The target is a MerR-like DNA binding protein from Flavobacteriaceae.

Target sequence: MKSTEYITVTQLCTQYKVTSQWFHKLHDTGLIHITTVEEQPCVSLQAIHQVDKIMRLHQELHVNAEGIDIILNLLEKIDTLQLEMNSLKSRLNIYDTEQ

Starting antibody Fv, with heavy (HC) and light (LC) chains each numbered sequentially: VH: EVQLVQSGAEVKKPGSSVKVSCKASGYIFTLYYISWVRQAPGQGLEWMGEIDPDDGYTYYAQKFQGRVTITADESTSTAYMELSSLRSEDTAVYYCARGAFFRPFILLYWGQGTLVTVSS VL: NFMLTQPHSVSESPGKTVTISCTRSSGSITDYSVQWYQQRPGSAPTTVIYRNNKRPSGVPDRFSGSIDSSSNSASLTISGLKTEDEADYYCQSGDSPEFVMVFGGGTKLTVL

All structures and binding effects here are computed predictions, not measurements.

## Mutant 1: HC 98

Flagging HC arginine 98 to glutamine: probably looser than the starting design, by prediction. HC Arg98, in CDR-H3, forms a salt bridge with target Asp79, which neutral glutamine cannot do. The mutant cannot be placed reliably, so the importance of that charge is an inference.

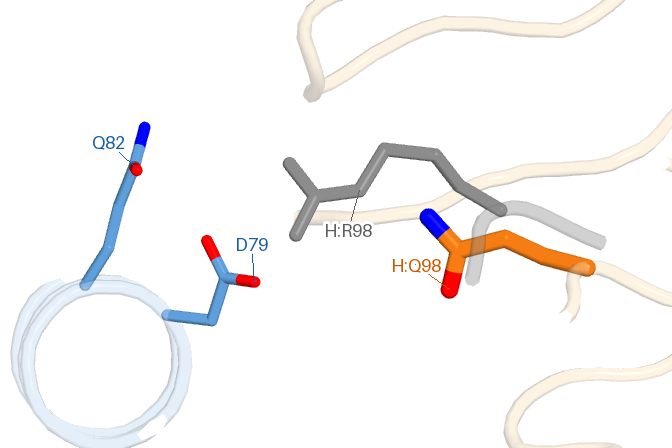
HC arginine 98 (gray) to glutamine (orange), with target Asp79 and Gln82 (blue). Throughout, dashed lines are the polar contacts of just the one model drawn; the discussion ignores those that don't recur across predictions.

## Mutant 2: HC 57, LC 51

HC tyrosine 57 to histidine with LC arginine 51 to tyrosine — predicted call: worse. HC Tyr57 rests against target His49, and LC Arg51 pairs with target Glu76. Losing that salt bridge may matter, but the mutant has no dependable pose and the two effects cannot be separated.

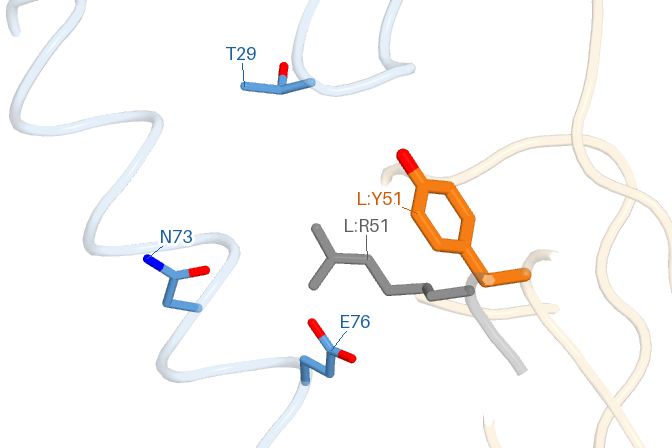
LC arginine 51 to tyrosine, with target Thr29, Asn73 and Glu76.

## Mutant 3: HC 57, HC 59

In silico, HC tyrosine 57 to serine with HC tyrosine 59 to asparagine should lower affinity. Both CDR-H2 rings lie against target His49, and HC Tyr59 hydrogen-bonds to the target Gln46 backbone. Small polar side chains probably cover this patch poorly, though their placement is uncertain.

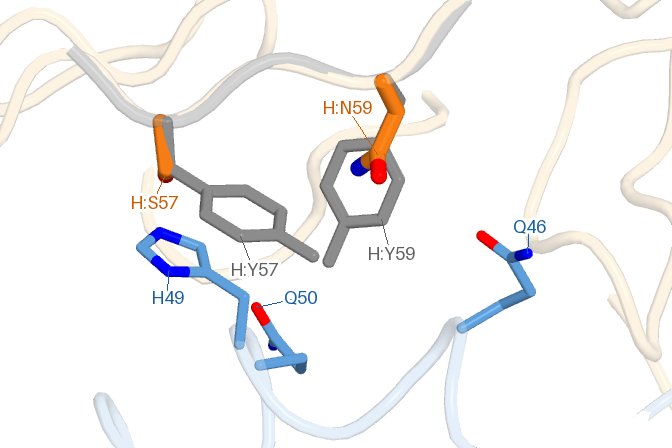
HC tyrosine 57 to serine and tyrosine 59 to asparagine, overlaid on the earlier pose, with target Gln46, His49 and Gln50.

## Mutant 4: HC 102

Flagging HC phenylalanine 102 to leucine: predicted to be far tighter than the starting design. Both residues contact target Lys53, Ile54, Leu57 and Leu72 and make a backbone hydrogen bond to target Gln50. These unchanged contacts do not explain the gain, although leucine may fit between the helices more easily. This mutant becomes the current lead.

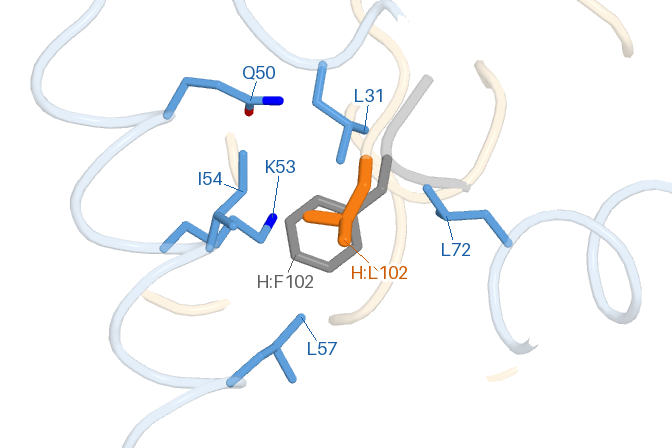
HC phenylalanine 102 to leucine, with target Gln50, Lys53, Ile54, Leu57 and Leu72.

## Mutant 5: HC 109

HC tyrosine 109 to asparagine — predicted call: worse than the current lead. The CDR-H3 tyrosine covers target Asp79 and Leu83 and hydrogen-bonds to the Asp79 backbone. Asparagine only grazes Leu83, and is probably too short and polar for that surface.

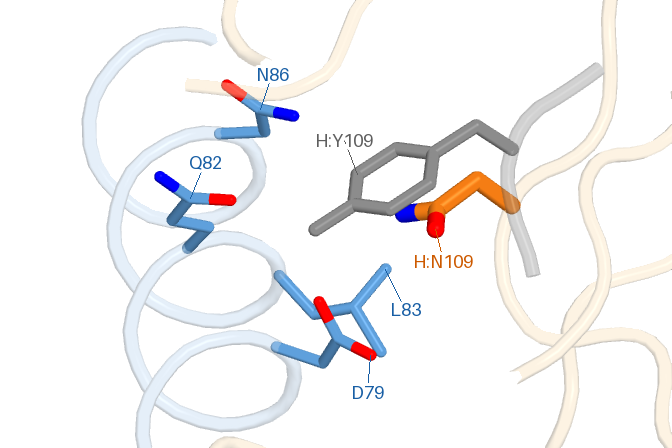
HC tyrosine 109 to asparagine, with target Asp79, Gln82, Leu83 and Asn86.

## Mutant 6: HC 59, LC 96

In silico, HC tyrosine 59 to histidine with LC serine 96 to aspartate should raise affinity. HC His59 leans on target Gln46 instead of bonding to its backbone, and LC 96 shifts from target His33 to Ser44. Nearby, LC Pro97 gains contact with target Glu5 and Tyr6. Neither replacement can be credited alone, and both enter the current lead.

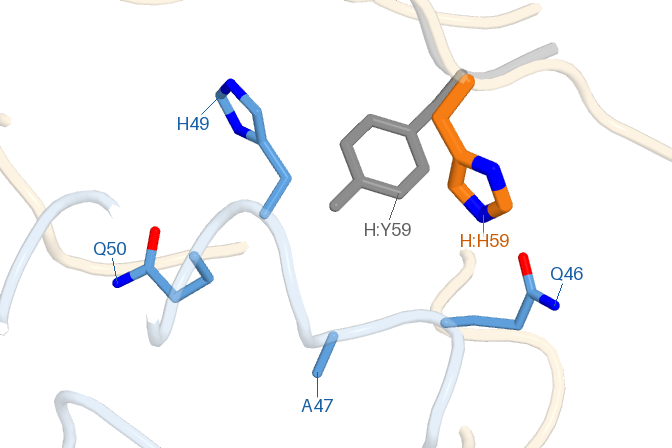
HC tyrosine 59 to histidine, with target Gln46, Ala47, His49 and Gln50.

## Mutant 7: LC 56, LC 99

Flagging LC proline 56 to arginine with LC phenylalanine 99 to tryptophan: probably indistinguishable from the current lead, as modelled. LC 56 goes from brushing target Leu83 to a salt bridge with target Asp79. LC Trp99 keeps target Gln46 and Ala47 and adds Gln50. Contacts lost by HC Val2 and His59 may offset this. Neither replacement is kept.

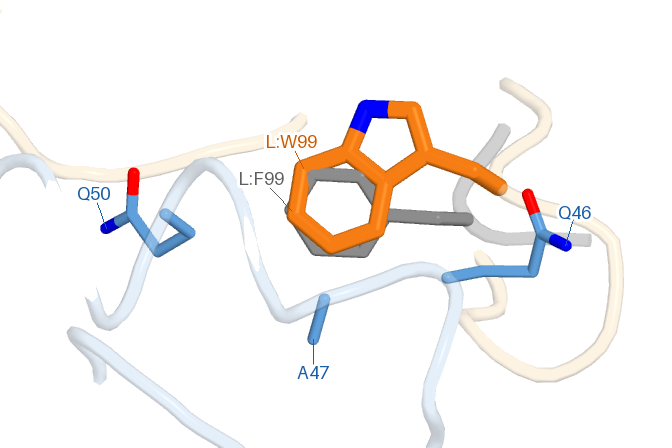
LC phenylalanine 99 to tryptophan, with target Gln46, Ala47 and Gln50.

## Mutant 8: HC 55, HC 101

HC aspartate 55 to glycine with HC phenylalanine 101 to leucine — predicted call: far worse. HC Asp55 hydrogen-bonds to target His49, and HC Phe101 sits on target Leu72 and Leu75. Glycine removes the bonding side chain and leucine offers less hydrophobic surface. Either could be responsible, and the mutant gives no reliable pose.

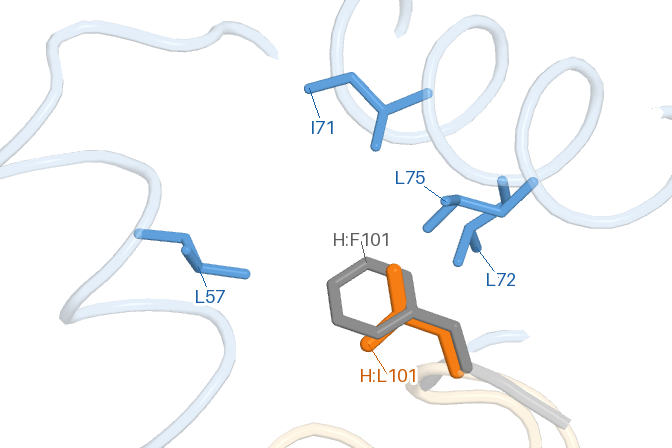
HC phenylalanine 101 to leucine, with target Leu57, Ile71, Leu72 and Leu75.

## Mutant 9: HC 59, LC 56

In silico, HC histidine 59 to tyrosine with LC proline 56 to arginine should not alter affinity. Tyrosine trades packing on target Gln46 for the earlier backbone hydrogen bond, and arginine again pairs with target Asp79. Either ring seems acceptable at HC 59, unless the two replacements cancel. The current lead stays.

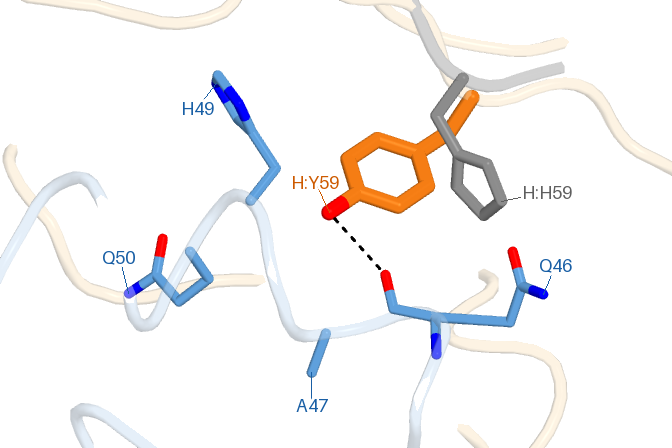
HC histidine 59 to tyrosine, with target Gln46, Ala47, His49 and Gln50.

## Mutant 10: LC 99

Flagging LC phenylalanine 99 to aspartate: predicted to be far looser than the current lead. The CDR-L3 ring lies over target Gln46 and Ala47, whereas aspartate scarcely reaches Gln46. LC Asp96 also loses target Ser44. A short, charged side chain appears to be a poor substitute for a broad nonpolar face here.

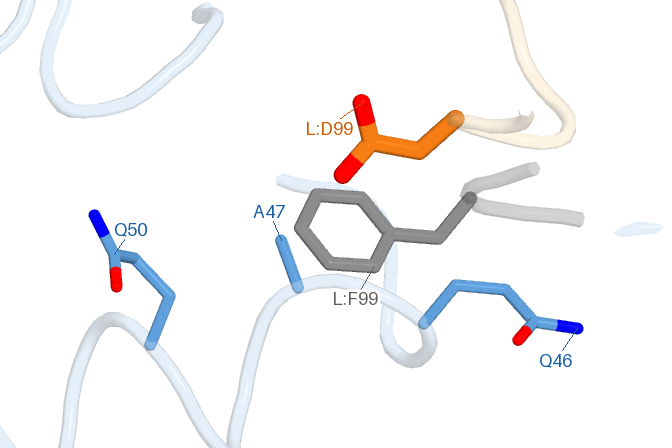
LC phenylalanine 99 to aspartate, with target Gln46, Ala47 and Gln50.

## Mutant 11: HC 109, LC 31

HC tyrosine 109 to methionine with LC aspartate 31 to histidine — predicted call: no difference. Methionine loses the hydrogen bond to the target Asp79 backbone but still covers Leu83, suggesting that nonpolar bulk matters more. LC His31 preserves the packing and hydrogen bonds with target His33. Neither replacement is carried forward.

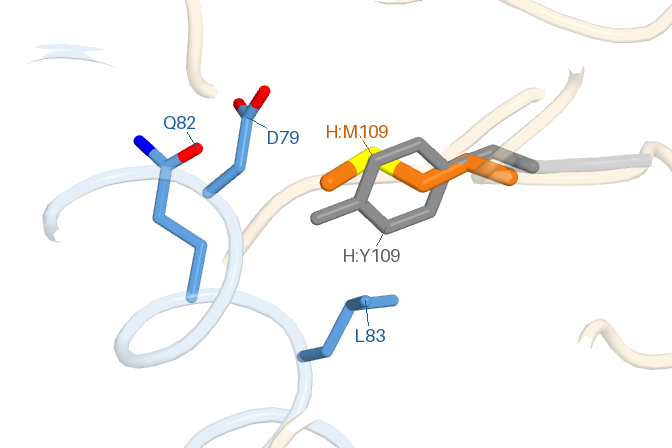
HC tyrosine 109 to methionine, with target Asp79, Gln82 and Leu83.

## Mutant 12: HC 101, LC 56

In silico, HC phenylalanine 101 to tryptophan with LC proline 56 to arginine should raise affinity. The larger ring retains target Leu72 and Leu75 and extends to Leu57, Ile68 and Ile71. LC Arg56 forms a salt bridge with target Asp79, while HC Arg98 loses its own. Fuller hydrophobic packing is a plausible cause, since earlier mutants with LC Arg56 show no gain, but tryptophan is not tested alone. Both replacements join the current lead.

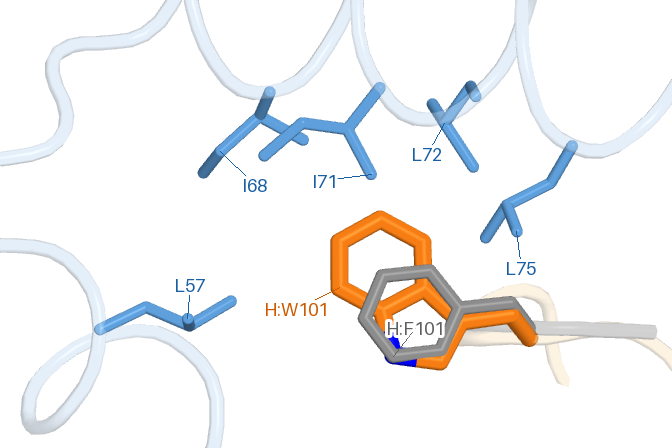
HC phenylalanine 101 to tryptophan, with target Leu57, Ile68, Ile71, Leu72 and Leu75.

## Mutant 13: HC 33, HC 103

Flagging HC tyrosine 33 to glutamine with HC arginine 103 to methionine: probably level with the current lead, by prediction. HC 33 gives up its hydrogen bond to target His49. HC 103 loses its bond to the target Thr29 backbone, keeps Leu72 and adds Gly30. A new salt bridge between LC Lys54 and target Glu76 may compensate. The current lead is unchanged.

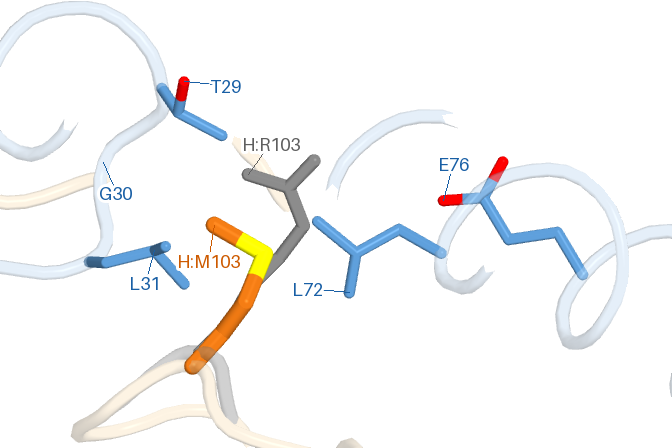
HC arginine 103 to methionine, with target Thr29, Gly30 and Leu72.

## Mutant 14: HC 109, LC 97

HC tyrosine 109 to tryptophan with LC proline 97 to alanine — predicted call: no difference. Tryptophan holds target Asp79 and Leu83 and adds Gln82. Alanine exchanges target Glu5 and Tyr6 for Thr4, while its backbone still bonds to target Ser44. The main interactions appear to survive, and neither replacement is adopted.

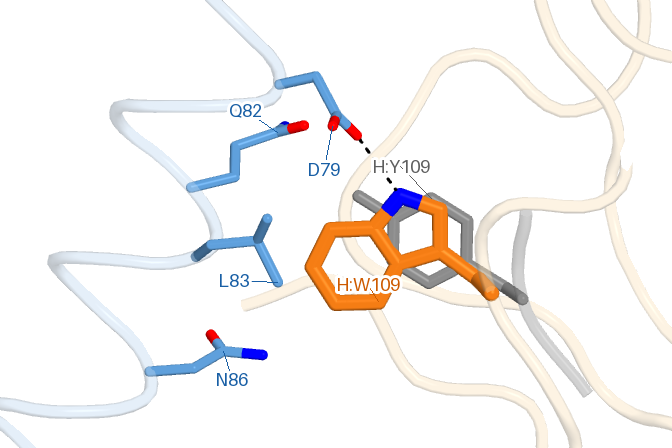
HC tyrosine 109 to tryptophan, with target Asp79, Gln82, Leu83 and Asn86.

## Mutant 15: LC 99

In silico, LC phenylalanine 99 to leucine should lower affinity. In the current lead the ring spans target Gln46, Ala47 and Gln50, but leucine misses Gln50. HC Leu102 and Pro104 also lose target Leu31. Taken with the aspartate and tryptophan mutants, this suggests that the site needs aromatic breadth as well as hydrophobicity.

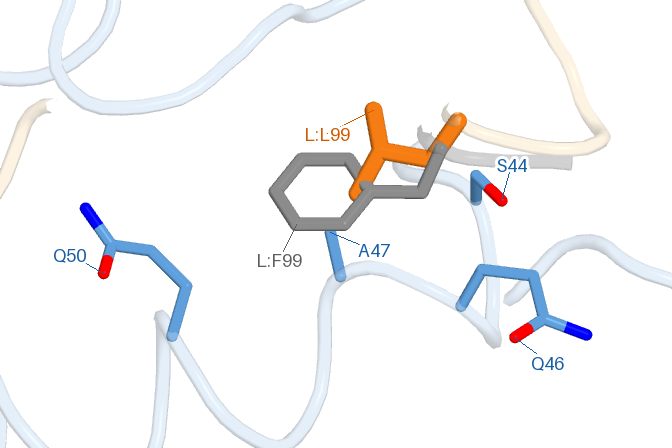
LC phenylalanine 99 to leucine, with target Ser44, Gln46, Ala47 and Gln50.

## Mutant 16: LC 98

Flagging LC glutamate 98 to glutamine: probably indistinguishable from the current lead, as computed. Glutamate only skims target Gln46, while glutamine hydrogen-bonds to target Glu5. Such a bond may merely replace bonds to water. The replacement is not kept.

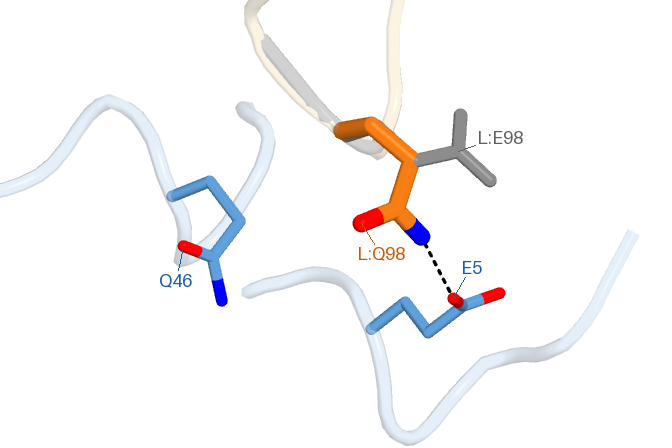
LC glutamate 98 to glutamine, with target Glu5 and Gln46.

## Mutant 17: LC 31

LC aspartate 31 to asparagine — predicted call: no difference. This CDR-L1 position keeps its packing and hydrogen bonds with target His33, as it does with histidine, so the negative charge seems dispensable. The current lead stands.

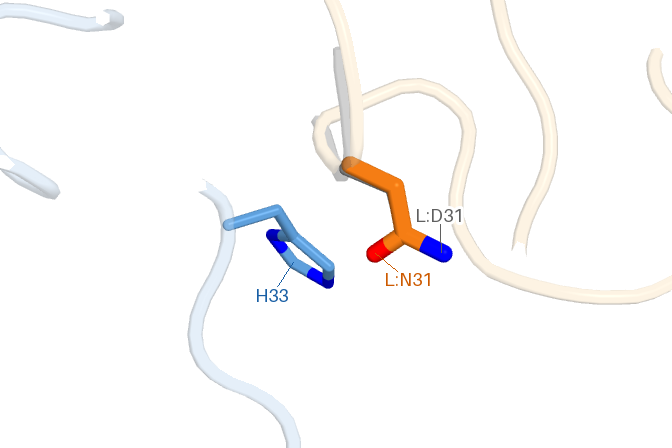
LC aspartate 31 to asparagine, with target His33.

## Overall design and target preferences

Mutant 12 is the best design overall and is predicted to bind far better than the start. It carries HC tyrosine 59 to histidine, HC phenylalanine 101 to tryptophan, HC phenylalanine 102 to leucine, LC proline 56 to arginine and LC serine 96 to aspartate.

Final sequence: VH: EVQLVQSGAEVKKPGSSVKVSCKASGYIFTLYYISWVRQAPGQGLEWMGEIDPDDGYTHYAQKFQGRVTITADESTSTAYMELSSLRSEDTAVYYCARGAWLRPFILLYWGQGTLVTVSS VL: NFMLTQPHSVSESPGKTVTISCTRSSGSITDYSVQWYQQRPGSAPTTVIYRNNKRRSGVPDRFSGSIDSSSNSASLTISGLKTEDEADYYCQSGDDPEFVMVFGGGTKLTVL

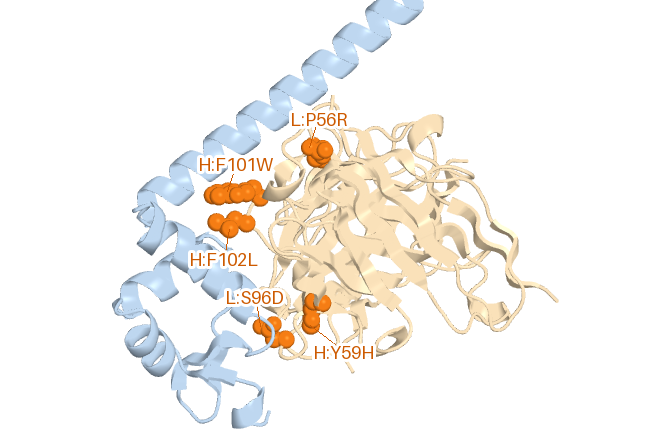
The final complex, with the target pale blue, the binder pale orange and side chains that differ from the start as orange spheres.

The predictions favor a CDR-H3 that fills the hydrophobic surface of the target's helices, with tryptophan at HC 101 against target Leu57, Ile68, Ile71, Leu72 and Leu75, and leucine rather than phenylalanine at HC 102. They also favor an aromatic ring at LC 99 over target Gln46, Ala47 and Gln50, and a bulky, largely nonpolar residue at HC 109 near target Leu83.

Around this core, the preferred designs offer arginines to target Glu76 and Asp79, and keep the rings at HC 57 and 59 and the aspartate at HC 55 near target Gln46 and His49, although most of that evidence comes from paired replacements. LC 31 and LC 98 appear to tolerate polar alternatives. The predictions argue against aspartate or leucine at LC 99, asparagine at HC 109, shrinking the CDR-H2 side chains, and leaving target Glu76 or Asp79 without a positive partner.